The target is a VOC domain-containing protein.

Target sequence: MALELGMITIDCTSPQDLAGFWTAALGVTVEGDYGPFVILARPETGGPALAFQQVPEPRTGKNRVHVDFSSPDPETEVRRLVSLGATEQSRHRQPGVAWTVLTDPEGNEFCVAEAGGH

Starting minibinder sequence: SPFRPQEVDPANEDDMRRYVAWLYEQAKAGAPKEHLYRVLRWVLRMQPSLEREVERVFEELAQ

In silico complex, binder last:
Amino acid sequence: MALELGMITIDCTSPQDLAGFWTAALGVTVEGDYGPFVILARPETGGPALAFQQVPEPRTGKNRVHVDFSSPDPETEVRRLVSLGATEQSRHRQPGVAWTVLTDPEGNEFCVAEAGGH
Amino acid sequence: SPFRPQEVDPANEDDMRRYVAWLYEQAKAGAPKEHLYRVLRWVLRMQPSLEREVERVFEELAQ
Repeated sequence: MALELGMITIDCTSPQDLAGFWTAALGVTVEGDYGPFVILARPETGGPALAFQQVPEPRTGKNRVHVDFSSPDPETEVRRLVSLGATEQSRHRQPGVAWTVLTDPEGNEFCVAEAGGH
Repeated sequence: SPFRPQEVDPANEDDMRRYVAWLYEQAKAGAPKEHLYRVLRWVLRMQPSLEREVERVFEELAQ
């Protein structure tokens, strides 16, 4: 395999605010704080690091990239994420699967679904 | 007092020139290359006119 997904970099207005939310949400630390560019440590469980880079243009429209998380206890995680600054947008149920759509403090959508609930 | 990167306005060329000088000092101080490569690409996207200044940081990282 010649490609590895090492980092997802998110354009934002405030790298500091997003880093504050996502470090708490993911249980990771800031690996490098370069002011308008912030890099988080990779999760110990694997997967890419998040990074945030400041851009002058405001966000318009929906994200064209959507990150999905899973949890053995999604209801508890959703409440925790809201207490950290996320906003719950909608809840969805289908046979054998359930997920919740949230936004981070800058309005980027992501999902939390039940692990093994496929 | 020390330079404060958090106060940089990415749309301001003079701010970003000072920021690149600060990144040069981070490179000399041993900041991880993979961090600085990403930051420098962002600098060039924001301020293409700083290509020469950015090149100096890349050269420092290559040593």

All structures here are computed models, so every effect on binding is a prediction rather than a measurement.

The first mutant carries Q6K, L23E and R45F: probable severe impairment, with no reliable placement on the target. In the starting design, binder loop residue Gln6 rests against target Gly35, Leu23 in helix 1 grazes target Tyr34, and Arg45 in helix 2 forms a salt bridge with target Asp11. Phenylalanine cannot keep that bridge, and glutamate puts a charge in a hydrophobic position. Either could be responsible.

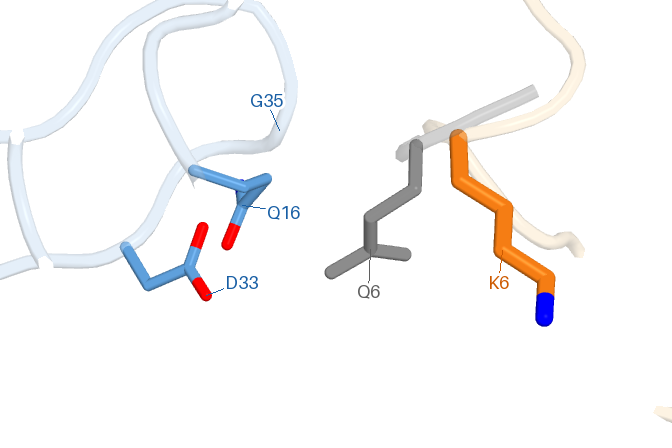
Q6K laid onto the earlier pose near target Gln16, Asp33 and Gly35, with the old side chain gray, the new one orange and target residues blue. Here and below, any dashes link polar atoms that lie close in one sampled model; some don't hold up in repeat predictions, and the text doesn't count them.

The P5L, P10E, Y19Q mutant is predicted to perform far worse than the current lead, still the starting design. The binder's loop prolines lie against target Gly35 and Gln54, respectively, while its Tyr19, in helix 1, meets target Pro36 and hydrogen bonds to the Tyr34 backbone. The mutant has no dependable pose, perhaps because it gives up both loop rigidity and an aromatic ring.

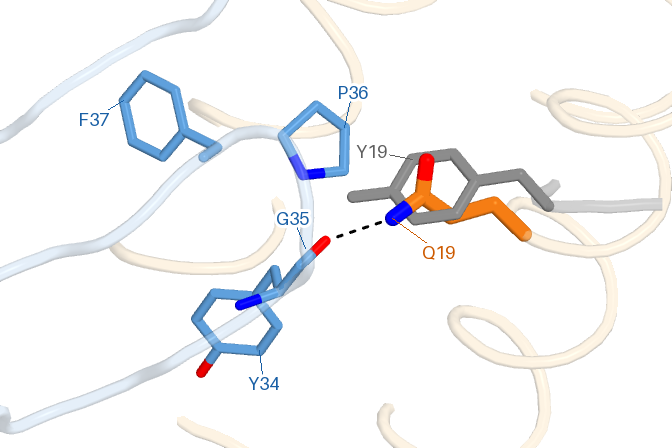
Y19Q with target Tyr34, Gly35, Pro36 and Phe37.

With Y19F, L36W and V39K on the binder, predicted binding is sharply down and docking is uncertain. Phenylalanine lacks the hydroxyl for the hydrogen bond to the target backbone. In binder helix 2, Leu36 touches target Tyr34, and Val39 touches both Tyr34 and Phe37. Tryptophan may crowd this patch, and lysine may bury a charge in it.

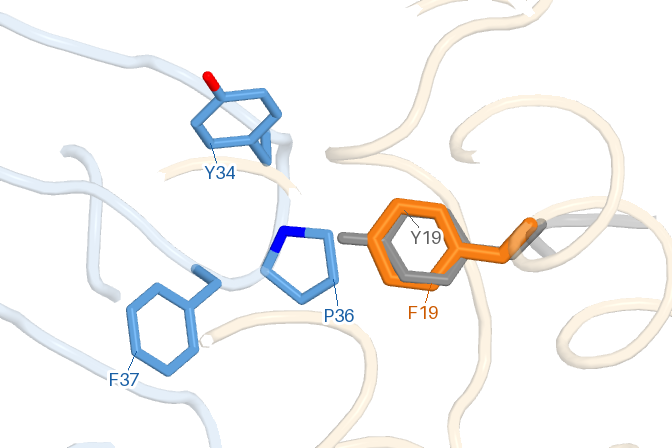
Y19F laid onto the earlier pose beside target Tyr34, Pro36 and Phe37.

W42Y alone is a probable improvement, and this mutant becomes the current lead. Like the tryptophan, the tyrosine in helix 2 lies against target Pro36, Phe37 and Gln53 and hydrogen bonds to the Gln54 backbone. The new contacts are elsewhere: binder Val8, Ala11 and Met46 reach target Pro36, Pro56 and Val55, respectively. I infer that the smaller ring does the same job while letting its neighbors settle closer.

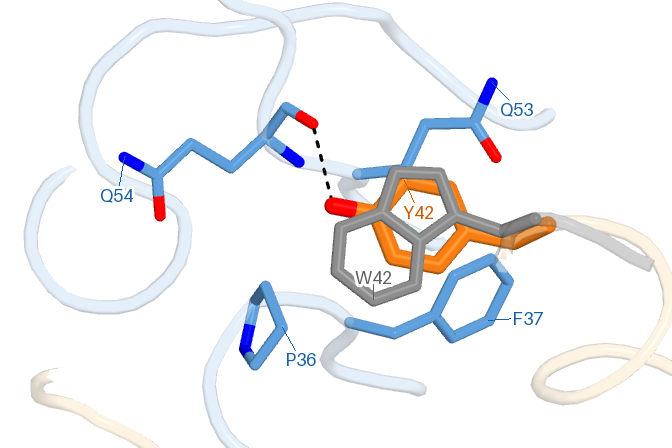
W42Y among target Pro36, Phe37, Gln53 and Gln54.

The V20L, Q26R, A29E mutant is modeled as on par with the current lead, which stays. None of these helix 1 positions holds a steady target contact before or after. Binder Leu23 gains target Tyr34, while binder Gln6, Val8 and Leu36 lose target Gln16, Pro36 and Tyr34, respectively, suggesting some play in these contacts.

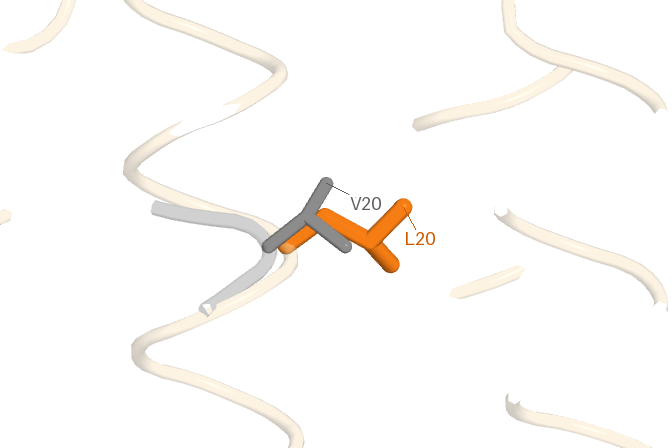
V20L, with no target residue close enough to draw.

P32T, H35F and Y42L send predicted binding steeply down, leaving no trustworthy pose. Binder loop residue Pro32 only brushes target Tyr34, but His35 in helix 2 hydrogen bonds to target Glu31 and Tyr34 and also contacts Ile39. Phenylalanine cannot make those bonds, and leucine at 42 has neither the tyrosine's ring nor its hydroxyl. Both ends of the helix's binding face may be undermined.

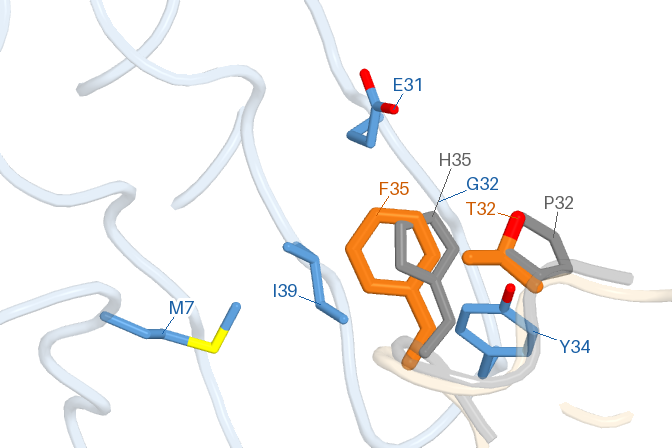
H35F and P32T with target Met7, Glu31, Gly32, Tyr34 and Ile39.

P32K, L36A and Y42E together are a probable major impairment, and the model cannot settle on a complex. Alanine shortens the side chain facing target Tyr34, lysine may loosen the binder's loop, and glutamate brings a carboxylate to the nonpolar faces of target Pro36 and Phe37. I suspect the glutamate, though it is not tested alone.

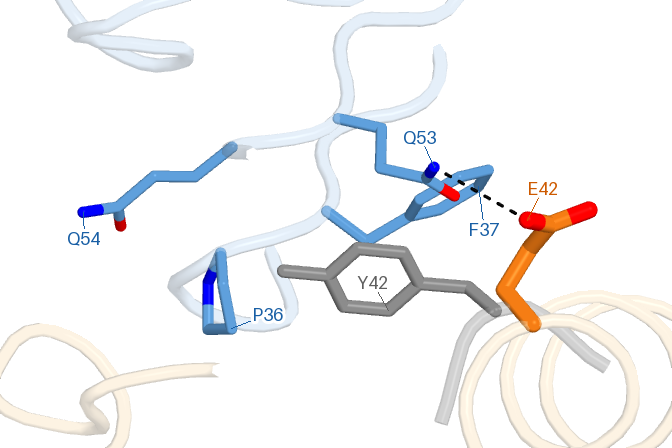
Y42E beside target Pro36, Phe37, Gln53 and Gln54.

The Q6N, L36V, Y42S mutant is expected to fare much worse than the current lead and has no convincing binding mode. In the lead, binder Gln6 touches target Gln16 and Gly35 and hydrogen bonds to Asp33, while Leu36 meets target Tyr34. All the replacements are smaller. Serine keeps a hydroxyl at 42, but probably cannot reach the target's Gln54 backbone or cover Pro36 and Phe37.

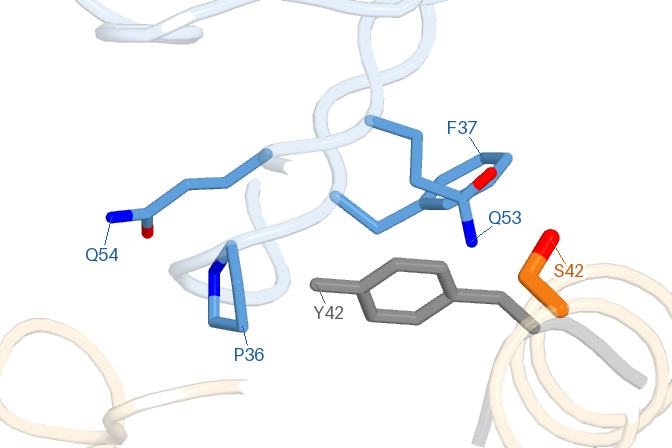
Y42S with target Pro36, Phe37, Gln53 and Gln54.

With Y19P, H35A and L36Y, computed binding falls heavily and the pose becomes unreliable. All three binder positions contact target Tyr34 in the lead. Proline removes the ring and hydroxyl at 19 and may kink helix 1, alanine gives up the histidine's hydrogen bonds, and tyrosine adds bulk at 36. Their effects cannot be separated.

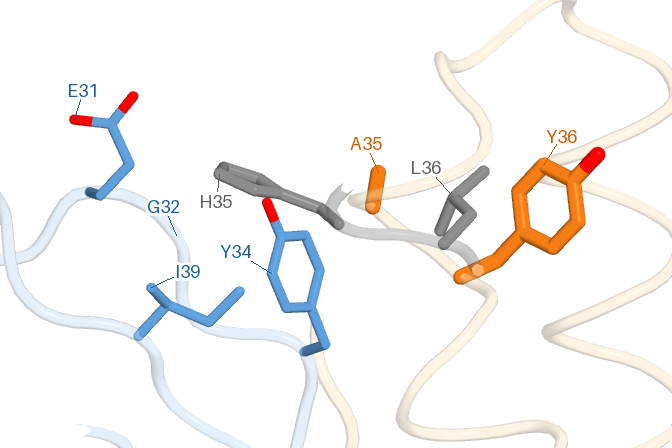
H35A and L36Y near target Glu31, Gly32, Tyr34 and Ile39.

P32D, H35E and Y42W: probable serious impairment, with no credible docking. The starting design docks with Trp42, so that reversion is unlikely to be the whole story. Glutamate replaces the histidine bonded to target Glu31, and aspartate replaces the nearby proline that skims target Tyr34. Repulsion from Glu31 is a plausible explanation.

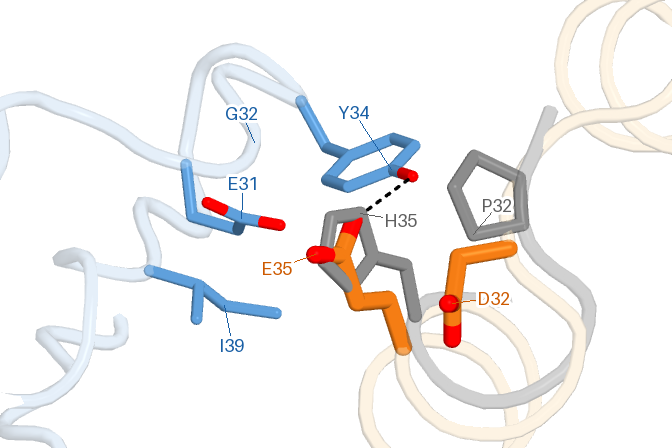
H35E and P32D near target Glu31, Gly32, Tyr34 and Ile39.

The A31G, R38Y, Y42W mutant is predicted to do far worse than the current lead, although it still docks. Glycine loses binder Ala31's faint touch on target Tyr34, and binder Gln6 leaves target Gln16. Tyr38 in helix 2 meets target Met7 and Phe37 as the arginine did, and Trp42 keeps the tyrosine's partners. These contacts hardly explain so large a drop. Undoing W42Y probably contributes, and glycine may make the loop too mobile.

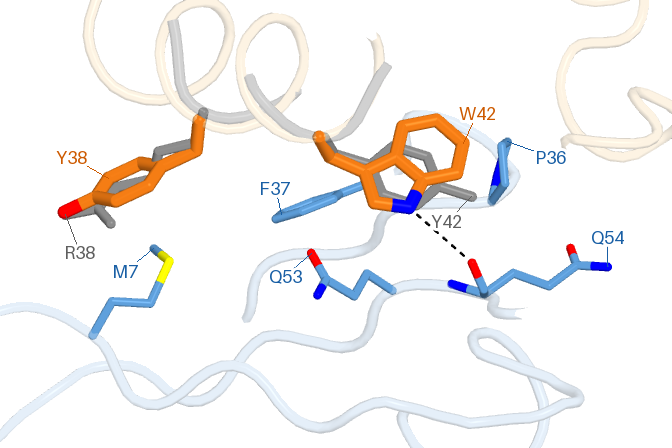
Y42W and R38Y with target Met7, Pro36, Phe37, Gln53 and Gln54.

Q6A on its own leaves predicted binding flat, so the lead is unchanged. Alanine loses the hydrogen bond to target Asp33 and only skims Gln16 and Gly35, while binder Met46 slips off target Val55. The glutamine appears dispensable, perhaps because a polar contact at the rim gains little over contact with water.

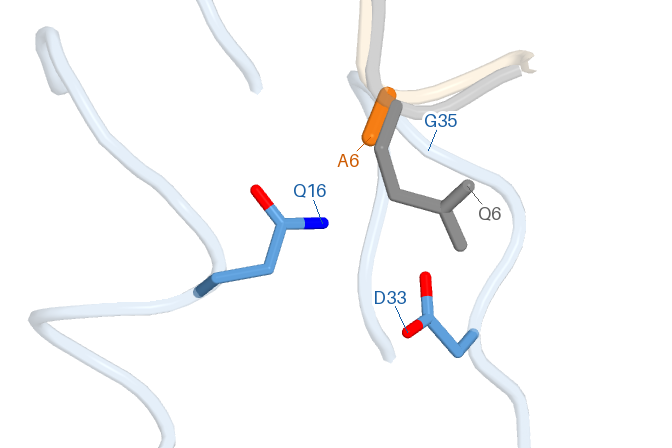
Q6A near target Gln16, Asp33 and Gly35.

E7D, A31K and R38Y are a probable wash and are not carried forward. Binder loop position 7 has no lasting target contact either way, and Lys31 grazes target Tyr34 as alanine did. Binder Gln6 loses target Gln16 and Gly35. Tyr38 again covers target Met7 and Phe37, which suggests that this site needs nonpolar surface more than charge, and that R38Y was not the main trouble alongside A31G and Y42W.

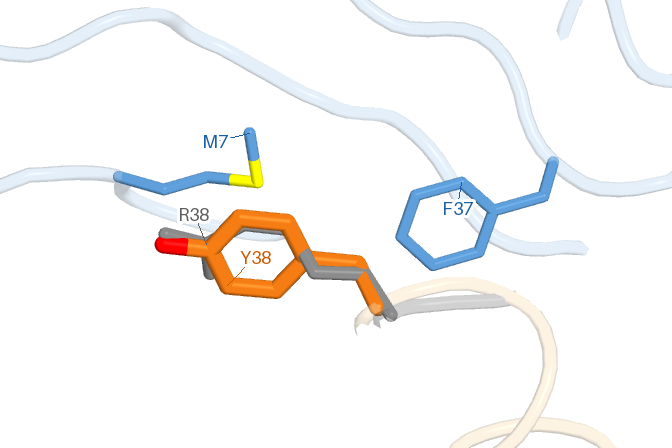
R38Y beside target Met7 and Phe37.

The P2E, A31I, L44E mutant is modeled to perform better than the current lead and replaces it. Where alanine scarcely reached target Tyr34, Ile31 sits against it, as suits a branched hydrophobic side chain beside a ring. Positions 2, in the opening loop, and 44, in helix 2, have no steady target contact before or after. Binder Ala11 and Leu36 lose target Pro56 and Tyr34, respectively, and His35 loses its hydrogen bond to target Glu31. Ile31 is the tempting explanation, but the glutamates could act indirectly.

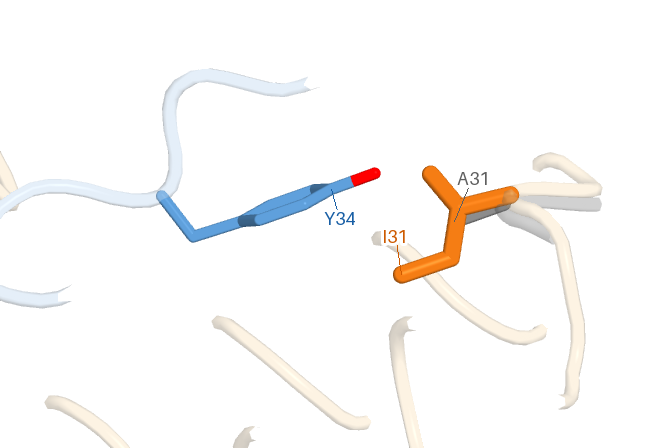
A31I next to target Tyr34.

With Q6E, Q26R and Y37R, predicted binding is up, and this mutant becomes the current lead. Glu6 gives up the hydrogen bond to target Asp33 and only brushes Gln16, Gly35, Pro36 and Gln54. Arg26 now lies against target Tyr34, a favorable pairing of arginine and aromatic ring, while position 37 in helix 2 stays off the interface. Binder Ala11 regains target Pro56, and His35 regains its bond to target Glu31. Q26R made no steady contact in the earlier mutant, so its role may depend on context, and no single substitution can take the credit.

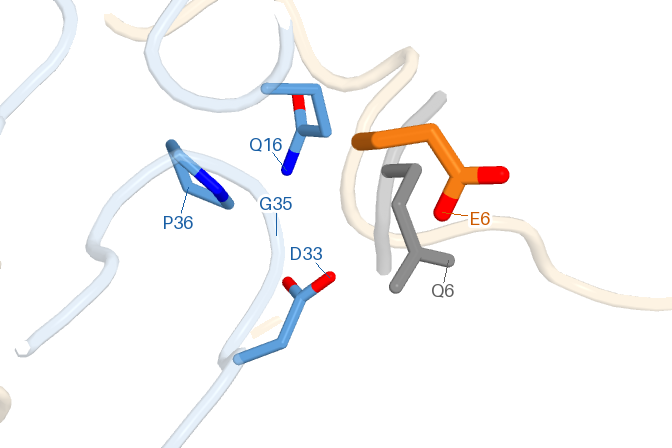
Q6E with target Gln16, Asp33, Gly35 and Pro36.

A29E, E51K and R52D: probable wash, and the lead stands. Position 29 in helix 1 and positions 51 and 52 in helix 3 make no steady target contact in either form, which may be why the charge changes are tolerated. Binder Arg26 leaves target Tyr34 without evident cost, so that contact seems optional.

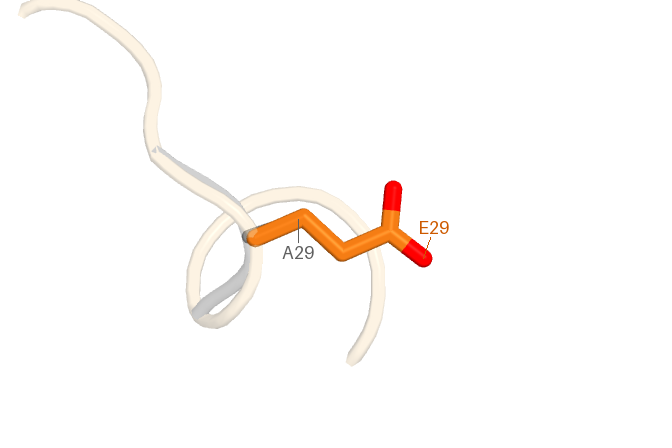
A29E, with no target residue near enough to show.

The best design overall carries P2E, Q6E, Q26R, A31I, Y37R, W42Y and L44E. It is predicted to bind far better than the starting design, with a confidently modeled interface.

Final sequence: SEFRPEEVDPANEDDMRRYVAWLYERAKAGIPKEHLRRVLRYVERMQPSLEREVERVFEELAQ

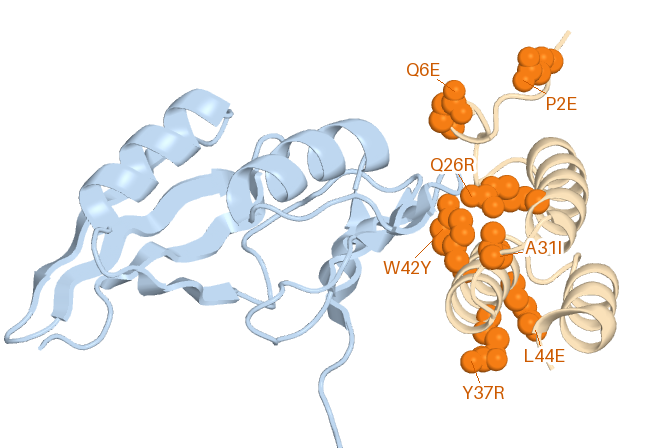
The final complex, with the target pale blue, the binder pale orange and side chains that differ from the start as orange spheres.

The predictions favor a binder that wraps the target's Tyr34–Pro36 loop and the adjoining Phe37. Around Tyr34, that means binder Trp22, a compact hydrophobic Val39 and probably a branched hydrophobic residue at 31, with Arg26 an optional addition. Binder Tyr19 supplies a hydrogen bond to the Tyr34 backbone, and His35 bonds to target Glu31 and Tyr34. Position 42 suits an aromatic hydrogen bond donor that covers target Pro36 and Phe37 and reaches the Gln54 backbone. Its preference for tyrosine over tryptophan is the only gain traced to a single substitution. Position 38 accepts arginine or tyrosine against target Met7 and Phe37. Binder Pro5, Val8, Pro10, Ala11 and Met46 line the edge with nonpolar contacts, while position 6 and the helix 3 positions tested look permissive.

The predictions argue against small, aliphatic or acidic residues at binder position 42, replacing Tyr19 or His35, charge at 23 or 39, and glycine at 31. Changes to Pro5, Pro10, Pro32, Leu36 or Arg45 also deserve caution. All these warnings come from combined substitutions, so they mark risks rather than individual causes.